# Designing a minibinder against an integron-associated effector binding protein

Target sequence: MALTLYPIVQQRLNNKIAHEIIPALWQNTLKQLPQDQDCYGIYFNYAGDHQADYDFAIASSAVLKTDFPTIDIEDLNVYEVFRCKTDEIYQTWQLIWKKEQQGLLKRAYSVDFEKYYPDGLVEIYIAVVPHC

Starting binder sequence: DDEDEERLERLVERFIRLVRRAERSHGEEAERAIRRAERALEEVLEAAAEANLSEPFPSLSGLTIYLFRVARKHQ

In silico complex, binder last:
């Protein structure tokens, strides 16, 4: 099962500057998006884990004319999916990191993404290391 | 550290409560709750910066989106 994403904006970040940049990127981008459209937050090209440098993109699954290459997810089967409502996103990420710290979630640090549905459902896709 | 993470968690919870209040409200009550939530988000972002060494960065997307969508409904 594959997914093609069309980046609207993309920037190289790390957690020291993300608190200033990610909210601004979302605020500006959401003004341009139809209210009935899914949108994606994508974390990729990790230099290490989530504490190192990474690329961040805001993207659509609808075909868009964009200045950025597509981000292609070749196999959704290698993802663990965490579902929540929009007001539960913080606690859900806390759970993900706790599971990782406990060795219960083996993250690949390839491409991770959040799908934001218009009705407030959120799905967080975490790439995992294949078994064996 | 643990105290920084606990403070951040409390600030996020307050922010969420304010956005939920705005979501349930309309008119001037909703507008006031939105402005309070905007200021609360600034406090969350400042606390996240102070605790950034271990802080979950992806949750910033969700917090921002939640406030934006609720605020848009009241325009």
């Amino acid at each position: 099962m594959a997914l093609t994403l069309y980046p609207i904006v993309q920037q190289r970040l790390n957690n020291k500057i993300a608190h200033e940049i990610i909210p601004a990127l979302w605020q500006n981008t959401l003004k341009q998006l139809p209210q009935d459209q899914d949108c994606y937050g994508i974390y990729f090209n990790y230099a290490g884990d989530h504490q190192a440098d990474y690329d961040f993109a805001i993207a659509s699954s609808a075909v868009l004319k964009t200045d950025f290459p597509t981000i292609d997810i070749e196999d959704l089967n290698v993802y663990e999916v965490f579902r929540c409502k929009t007001d539960e996103i913080y606690q859900t990420w806390q759970l993900i990191w706790k599971k990782e710290q406990q060795g219960l979630l083996k993250r690949a640090y390839s491409v991770d993404f959040e799908k934001y549905y218009p009705d407030g459902l959120v799905e967080i896709y975490i790439a995992v290391v294949p078994h064996c | 550290d643990d105290e920084d993470e606990e403070r951040l968690e409390r600030l996020v919870e307050r922010f969420i409560r304010l956005v939920r209040r705005a979501e349930r409200s309309h008119g001037e009550e909703a507008e006031r709750a939105i402005r309070r939530a905007e200021r609360a988000l600034e406090e969350v972002l400042e606390a996240a910066a102070e605790a950034n060494l271990s802080e979950p960065f992806p949750s910033l997307s969700g917090l921002t989106i939640y406030l934006f969508r609720v605020a848009r409904k009241h325009q």

The target is an integron-associated effector binding protein domain-containing protein from Pasteurellaceae; the sequence may represent one domain. Its site includes a helical surface bearing His19, Pro23, Trp26 and Leu30, another bearing Tyr90, Trp93 and Trp97, and strand residues Tyr43 and Tyr116. The 75-residue binder engages it mainly through helix 3 and the preceding loop.

All structures and binding effects here are computed, and none is measured. Each trial makes substitutions in the binder and is compared with the baseline, the best design so far.

## The binder's loop and the start of helix 3

Trial 1. What follows from changing serine 54 to tyrosine, glutamate 55 to alanine and proline 58 to glutamine? In the loop, Ser54 has no steady contact and Glu55 hydrogen-bonds to target Tyr90. In helix 3, Pro58 rests against target Tyr43, Trp93 and Trp97.

Result: The set is predicted to improve binding and becomes the baseline. Tyr54 reaches target Asn15, Ala55 meets target Trp97, and Gln58 forms backbone hydrogen bonds to target Tyr43 and Trp93. These bonds may anchor the helix, though no substitution is tested alone.

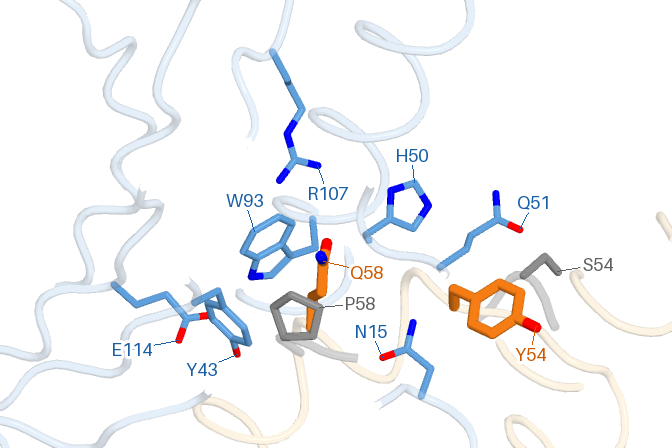
Proline 58 to glutamine and serine 54 to tyrosine, with old side chains gray, new ones orange, and target residues including Asn15, Tyr43 and Trp93 blue. Only one of the repeated predictions is pictured each time, with dashes for its possible hydrogen bonds; the text follows the consensus of the predictions, so the two can differ.

Trial 2. What happens on changing isoleucine 16 to tryptophan, proline 56 to valine and serine 59 to tryptophan? Ile16, in helix 1, touches target Asp87, Pro56 touches target Tyr90, and Ser59 sits among target Ile89, Tyr90 and Trp93.

Result: Binding is predicted to weaken greatly, so the baseline stays. Trp16 adds target Thr86, and Val56 and Trp59 reach target Trp97, but binder Gln58 loses its bond to target Trp93. Bulk at 59 may disturb the neighboring fit.

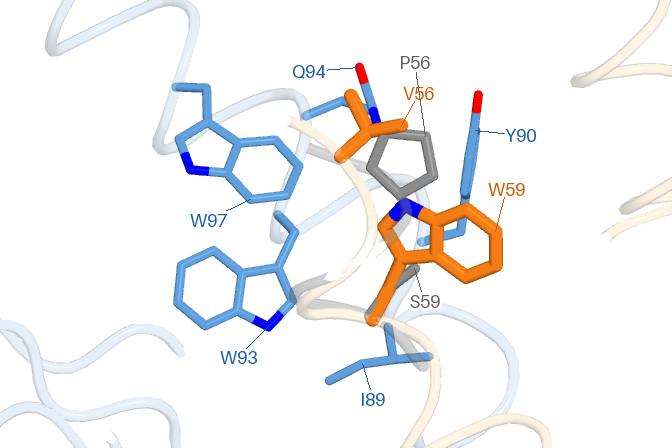
Serine 59 to tryptophan and proline 56 to valine, beside target Tyr90, Trp93 and Trp97.

## The target's two helical surfaces

Trial 3. How does the design respond to serine 59 to alanine, threonine 64 to serine and phenylalanine 68 to tyrosine? Ser59 touches target Ile89, Tyr90 and Trp93; Thr64, target Pro23 and Trp26; and Phe68, target Gln27, Leu30 and Lys31.

Result: The combination is predicted to be deleterious and is dropped. Ser64 keeps the same partners, Ala59 loses target Ile89, and Tyr68 lies against target Pro23 and Gln27. Binder positions 65 and 68 both leave target Leu30, which may reduce hydrophobic burial.

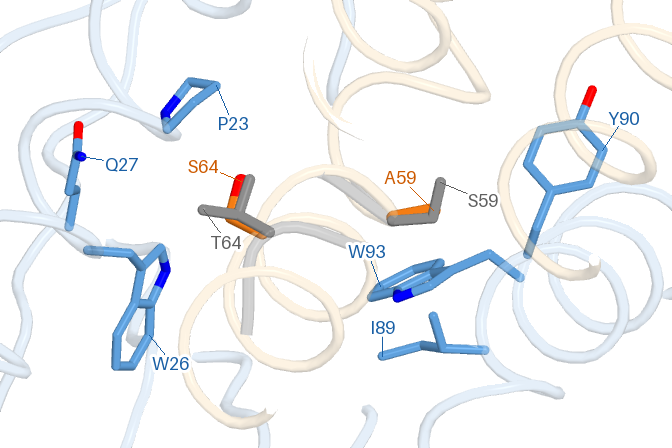
Serine 59 to alanine and threonine 64 to serine, with target Pro23, Trp26, Ile89 and Tyr90.

Trial 4. What about phenylalanine 57 to valine with threonine 64 to phenylalanine? Phe57 contacts target Asn15, Ala18 and His19, while Thr64 contacts target Pro23 and Trp26.

Result: This pair is predicted to strengthen binding and is carried forward. Val57 retains target Asn15 and Ala18, and Phe64 spans target Pro23, Trp26, Gln27 and Leu30. Covering this largely nonpolar patch may help, as may the smaller residue at 57.

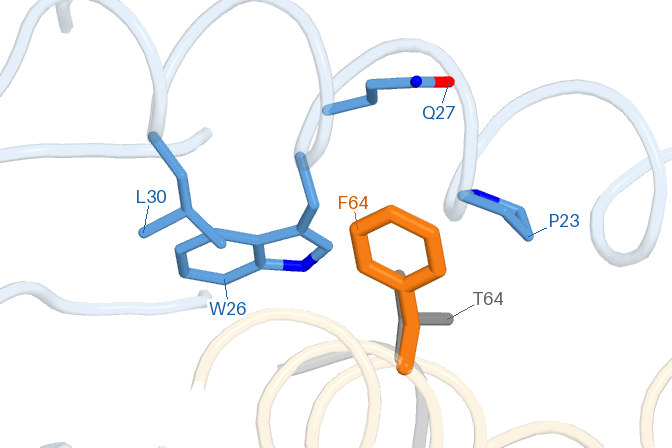
Threonine 64 to phenylalanine, with target Pro23, Trp26, Gln27 and Leu30.

Trial 5. What comes of isoleucine 16 to histidine, serine 59 to valine and isoleucine 65 to tyrosine? Ile16 meets target Asp87, Ser59 meets target Ile89 and Tyr90, and Ile65 lies against target Trp26 and Tyr116.

Result: These substitutions are predicted to impair binding and are set aside. His16 hydrogen-bonds to the backbone of target Asp87, Val59 touches target Tyr90 and Trp97, and Tyr65 adds target Leu30 and Thr86. The binder shifts, suggesting that the larger side chains cost it some fit elsewhere.

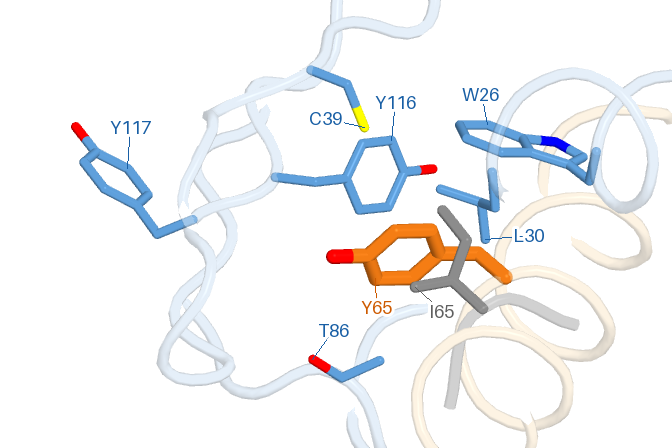
Isoleucine 65 to tyrosine, among target Trp26, Leu30, Thr86 and Tyr116.

Trial 6. What is the effect of glutamate 9 to tryptophan, leucine 53 to isoleucine and serine 59 to glycine? Glu9, in helix 1, touches target Tyr90, loop residue Leu53 grazes target Trp97, and Ser59 contacts target Ile89 and Tyr90.

Result: Predicted binding weakens, and the baseline stands. Trp9 contacts target Tyr90 and Gln91, Ile53 has no steady partner, and Gly59 only skims the target. Binder Gly62 loses its backbone bond to target Tyr116. Glycine's flexibility at 59 may loosen the helix.

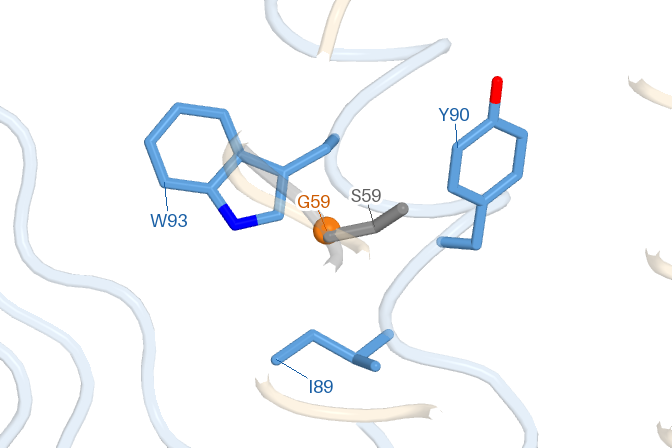
Serine 59 to glycine, near target Ile89, Tyr90 and Trp93.

Trial 7. How do glutamate 5 to aspartate, valine 57 to tryptophan and leucine 63 to tryptophan fare? Glu5, in helix 1, hydrogen-bonds to target Gln94. Val57 touches target Asn15 and Ala18, and Leu63 touches target Ile89.

Result: They are predicted to be strongly deleterious and are discarded. Asp5 loses the bond, Trp57 adds target His19 and a bond to the backbone of target Asn15, and Trp63 moves to target Tyr90. Binder positions 59 and 63 both leave target Ile89, perhaps because the large rings fit poorly.

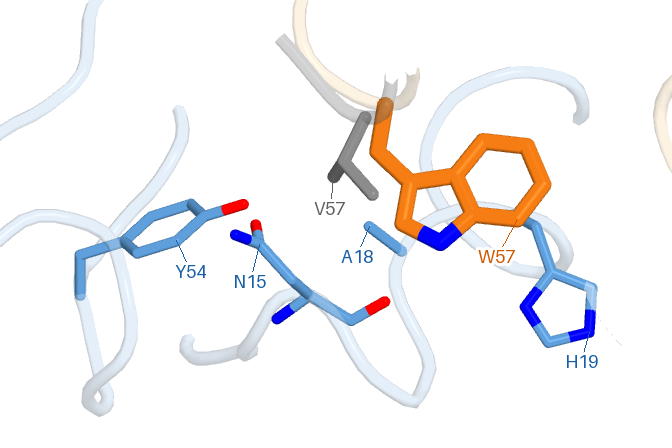
Valine 57 to tryptophan, with target Asn15, Ala18 and His19.

## Along the binder's helix 3

Trial 8. What follows from alanine 55 to glutamate, leucine 60 to isoleucine and arginine 69 to leucine? Ala55 touches target Trp97, Leu60 touches target His19, and Arg69 hydrogen-bonds to the backbone of target Tyr117.

Result: The set is predicted to be beneficial and becomes the baseline. The restored Glu55 keeps target Trp97, Ile60 brushes target Tyr90, and Leu69 settles against target Leu30 and Thr86. The binder repositions, and its Ser59 now hydrogen-bonds to the backbones of target Tyr90 and Gln94. These bonds and the leucine's packing may outweigh several lost helix 1 contacts.

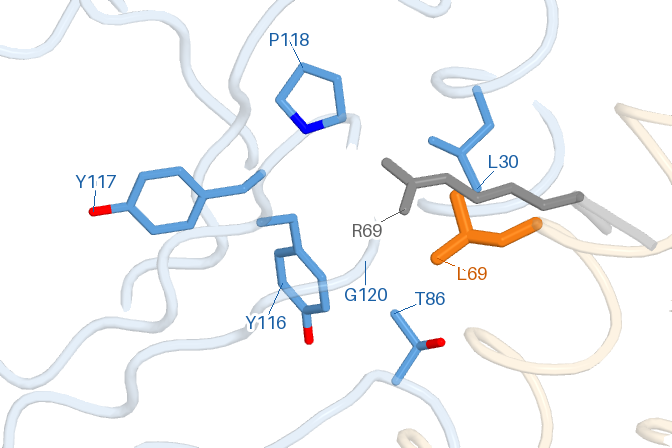
Arginine 69 to leucine, with target Leu30, Thr86 and Tyr117.

Trial 9. What happens with phenylalanine 64 to methionine, isoleucine 65 to phenylalanine and phenylalanine 68 to methionine? Phe64 now touches target Pro23; Ile65, target Trp26 and Tyr116; and Phe68, target Pro23, Trp26 and Gln27.

Result: The trio is predicted to impair binding severely and is not kept. Met64 adds target Gln27, Phe65 adds target Leu30 and Cys39, and Met68 meets target Gln27 and Leu30. Binder Ser59 loses its hydrogen bonds, so repacking here may disturb the helix farther back.

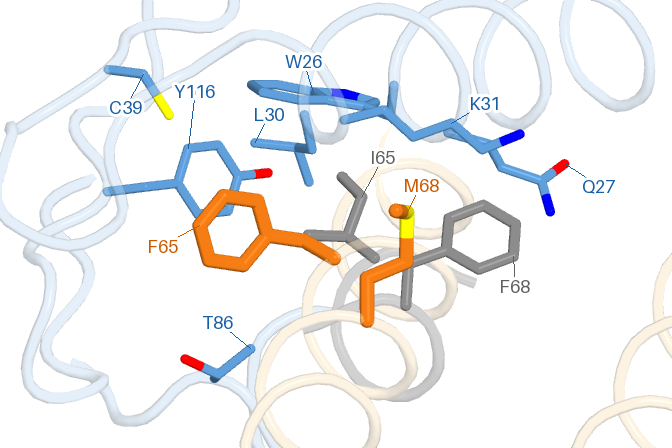
Isoleucine 65 to phenylalanine and phenylalanine 68 to methionine, near target Trp26, Leu30 and Tyr116.

Trial 10. What about glutamine 58 to phenylalanine, serine 59 to methionine and phenylalanine 64 to glutamate? Gln58 rests on target Tyr43 and Trp93, Ser59 bonds to target Tyr90 and Gln94, and Phe64 touches target Pro23.

Result: Binding is predicted to weaken sharply, leaving the baseline in place. In a shifted pose, Phe58 adds target His50 and Tyr54, and Glu64 bonds to target Gln27. Met59 touches target Tyr90 but lacks serine's hydroxyl, a plausible part of the cost.

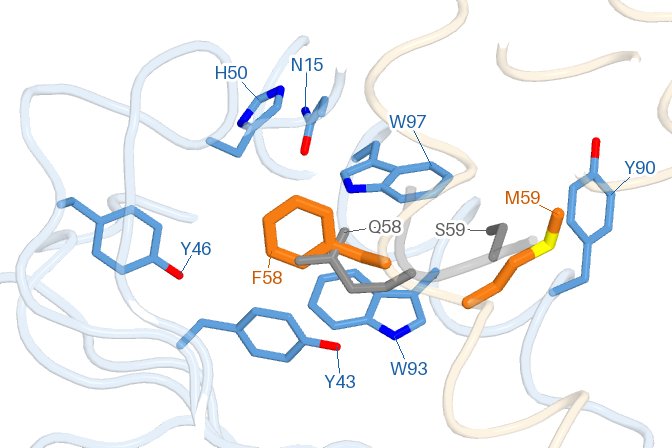
Glutamine 58 to phenylalanine and serine 59 to methionine, with target Tyr43, His50, Tyr90 and Trp93.

Trial 11. How do valine 57 to leucine, arginine 72 to lysine and lysine 73 to arginine fare? Val57 contacts target Asn15, Ala18 and His19. Arg72 bonds to the backbones of target Leu30 and Leu33 and touches target Gln35, which Lys73 grazes.

Result: They are predicted to be highly deleterious and are dropped. The binder moves, Leu57 keeps only target His19, Lys72 keeps only target Gln35, and Arg73 has no steady contact. Lysine probably cannot bridge backbone carbonyls as arginine's broad guanidinium group does.

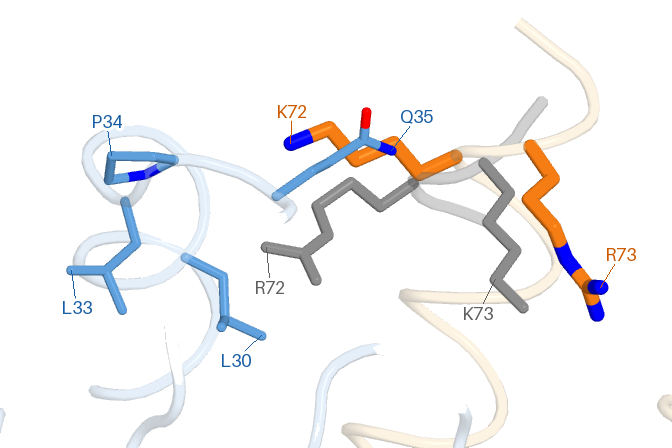
Arginine 72 to lysine and lysine 73 to arginine, beside target Leu30, Leu33 and Gln35.

Trial 12. What comes of serine 61 to threonine, phenylalanine 64 to tyrosine and phenylalanine 68 to tyrosine? Ser61 lightly touches target Ile22 and Pro23. Both rings contact target Pro23, and Phe68 also meets target Trp26 and Gln27.

Result: The set is predicted to be about neutral, and the baseline is unchanged. Thr61 sits more firmly against its partners, and both tyrosines keep target Pro23, though Tyr68 loses target Trp26. Preserving the rings may preserve most of the fit.

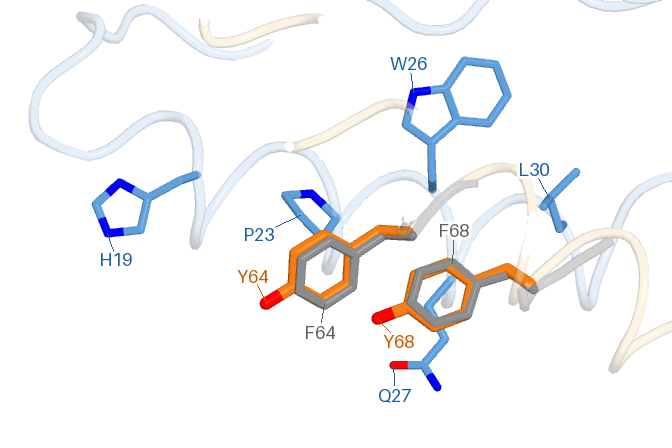
Phenylalanine 64 to tyrosine and phenylalanine 68 to tyrosine, with target Pro23, Trp26 and Gln27.

## Around target Tyr90 and Trp97

Trial 13. What is the effect of isoleucine 16 to valine, glutamate 55 to asparagine and leucine 69 to tyrosine? Ile16 grazes target Asp87, Glu55 lies on target Trp97, and Leu69 contacts target Leu30 and Thr86.

Result: Predicted binding is greatly impaired, and none is retained. Val16 still grazes its partner, Asn55 only brushes target Trp93 and Gln94, and Tyr69 skims target Cys39 and Tyr117. The binder shifts and its Pro56 leaves target Trp93 and Trp97, suggesting looser packing at both ends of helix 3.

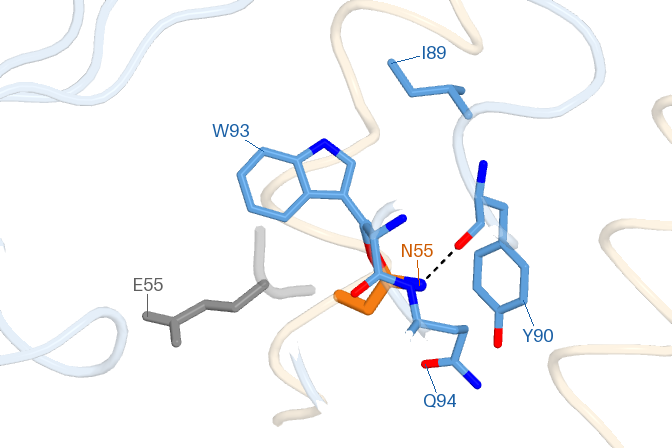
Glutamate 55 to asparagine, with the old binder overlaid on the new pose near target Tyr90, Trp93 and Gln94.

Trial 14. What happens with leucine 8 to glutamine, proline 56 to phenylalanine and leucine 63 to tyrosine? Leu8, in helix 1, grazes target Tyr90, Leu63 rests against it, and Pro56 contacts target Trp93 and Trp97.

Result: The combination is predicted to weaken binding greatly and is discarded. Gln8 has no steady contact, Phe56 trades the tryptophans for target Tyr90, and Tyr63 adds target Ile89. The pose changes, possibly because the loop loses proline's rigidity.

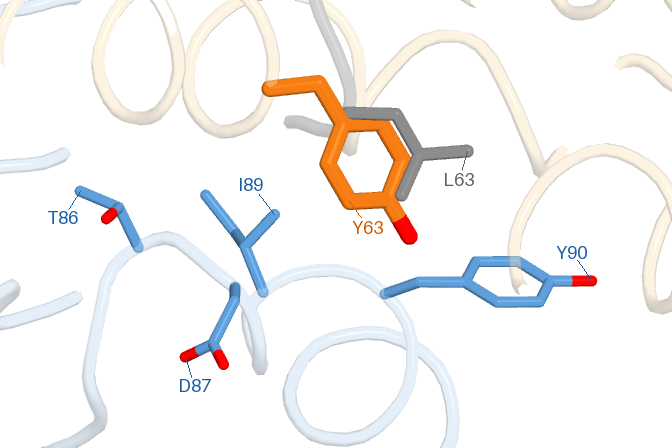
Leucine 63 to tyrosine, beside target Ile89 and Tyr90.

Trial 15. How does the design respond to serine 59 to phenylalanine, glycine 62 to tryptophan and phenylalanine 68 to histidine? Ser59 bonds to target Tyr90 and Gln94, Gly62 brushes target Ile89, and Phe68 covers target Pro23, Trp26 and Gln27.

Result: A strongly deleterious effect is predicted, so the baseline holds. Phe59 touches target Tyr90 without the hydrogen bonds, Trp62 meets target Ile89 and Tyr90, and His68 contacts only target Leu30. Large rings replacing small residues may cause the accompanying shift in pose.

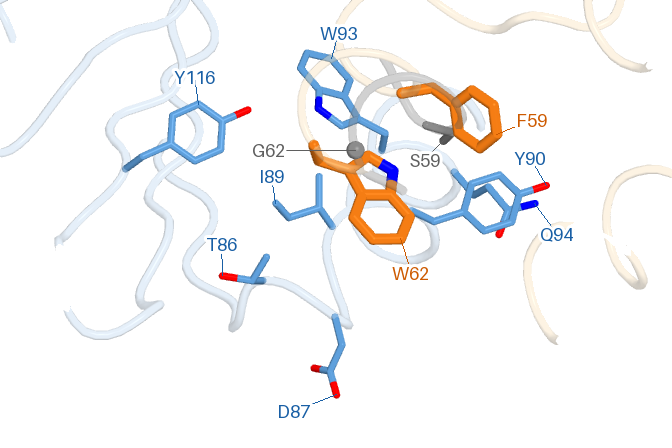
Serine 59 to phenylalanine and glycine 62 to tryptophan, with target Ile89, Tyr90 and Gln94.

## The center and edges of the site

Trial 16. What follows from serine 61 to tyrosine, tyrosine 66 to histidine and arginine 72 to aspartate? Ser61 grazes target Ile22 and Pro23, Tyr66 rests on target Thr86 and Asp87, and Arg72 bonds to target Leu30 and Leu33.

Result: The set is predicted to impair binding severely and is dropped. The binder cannot be placed reliably, so no contacts are available to explain the outcome.

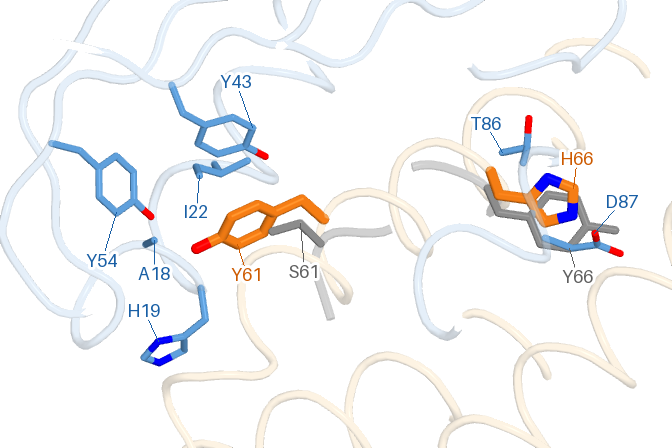
Serine 61 to tyrosine and tyrosine 66 to histidine, with target Ile22, Tyr43, Thr86 and Asp87.

Trial 17. What about glutamine 58 to phenylalanine with isoleucine 65 to valine? Gln58 contacts target Tyr43 and Trp93, and Ile65 contacts target Trp26 and Tyr116.

Result: Binding is predicted to weaken substantially, and neither is kept. Val65 retains both partners. Phe58 adds target His50, Tyr54 and Trp97, plus backbone bonds to target Tyr43 and Trp93. However, the binder moves and its Pro56 loses both tryptophans, so the local gains may come at its neighbors' expense.

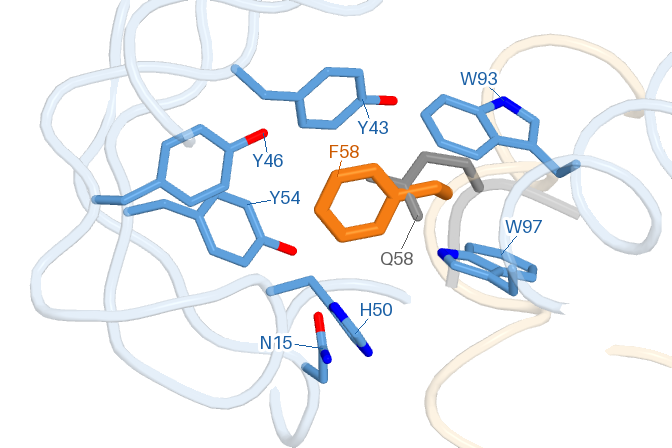
Glutamine 58 to phenylalanine, among target Tyr43, His50, Tyr54, Trp93 and Trp97.

Trial 18. How do serine 59 to alanine, phenylalanine 68 to valine and arginine 72 to tyrosine fare? Ser59 bonds to target Tyr90 and Gln94, Phe68 covers target Pro23, Trp26 and Gln27, and Arg72 bonds to target Leu30 and Leu33.

Result: They are predicted to be highly deleterious and are set aside. Ala59 keeps its neighbors, Val68 reaches only target Gln27, and Tyr72 lies against target Lys31 and Gln35. Lost hydrogen bonds at 59 and 72 and reduced packing at 68 could each contribute.

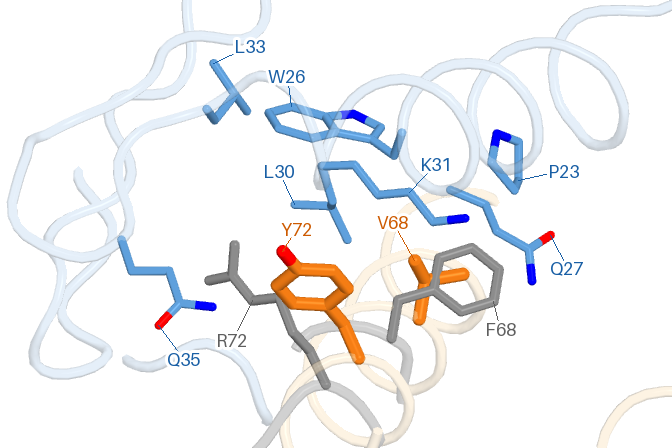
Arginine 72 to tyrosine and phenylalanine 68 to valine, near target Gln27, Leu30, Lys31 and Gln35.

Trial 19. What comes of proline 56 to tyrosine, tyrosine 66 to leucine and phenylalanine 68 to tyrosine? Pro56 touches target Trp93 and Trp97; Tyr66, target Thr86 and Asp87; and Phe68, target Pro23, Trp26 and Gln27.

Result: These substitutions are predicted to impair binding greatly, and the baseline remains. Leu66 keeps the same partners, Tyr56 moves to target Tyr90 and Gln94, and Tyr68 moves to target Leu30 and Lys31. Both new tyrosines form hydrogen bonds, but the shifted binder loses the bonds from its Ser59 to the target backbone, which may matter more.

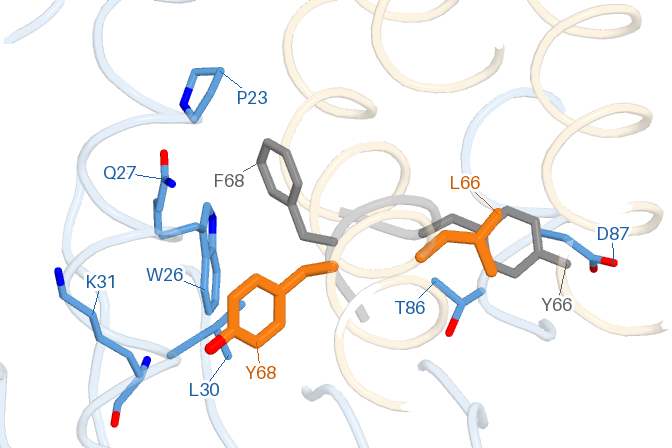
Phenylalanine 68 to tyrosine and tyrosine 66 to leucine, with target Leu30, Lys31, Thr86 and Asp87.

## The whole interface

The best design comes from trial 8 and is predicted to bind far more strongly than the start, with a confidently modelled interface. It carries Tyr54, Val57, Gln58, Ile60, Phe64 and Leu69.

Final binder sequence: DDEDEERLERLVERFIRLVRRAERSHGEEAERAIRRAERALEEVLEAAAEANLYEPVQSISGLFIYLFLVARKHQ

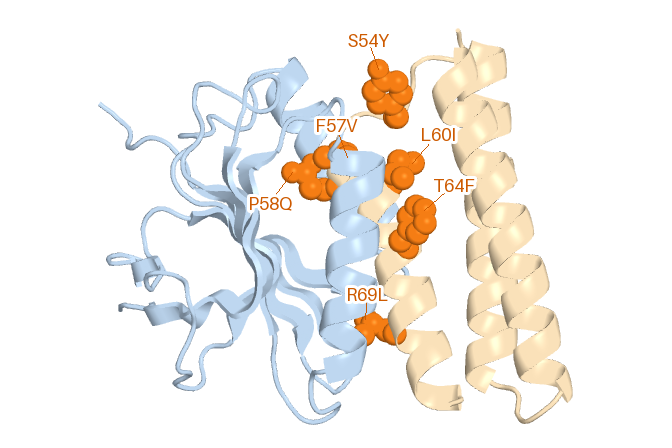
The final complex, with the target pale blue, the binder pale orange and side chains that differ from the start as orange spheres.

The predictions favor a helix held at both ends, although grouped substitutions leave each residue's role an inference. At one end, they favor compact binder residues Pro56, against target Trp93 and Trp97, and Val57, against target Asn15, Ala18 and His19. Beside these, Gln58 meets target Tyr43 and Trp93, and small, polar Ser59 bonds to target Tyr90 and Gln94. At the other end, they favor aliphatic Leu69 against target Leu30 and Thr86, and Arg72 donating hydrogen bonds to the target backbone.

Between the ends, they favor aromatic rings at binder positions 64 and 68 over target Pro23, and Ile65 against target Trp26 and Tyr116. Binder Val12 and Leu63 supply nonpolar contact with target Tyr90, while binder Tyr66 and a salt bridge from binder Arg20 engage target Asp87.

The predictions disfavor sets that introduce large rings at binder positions 56 to 59, 62, 63 or 65, or that replace Ser59 or Arg72. Extra local contacts are a poor trade when they displace these anchors.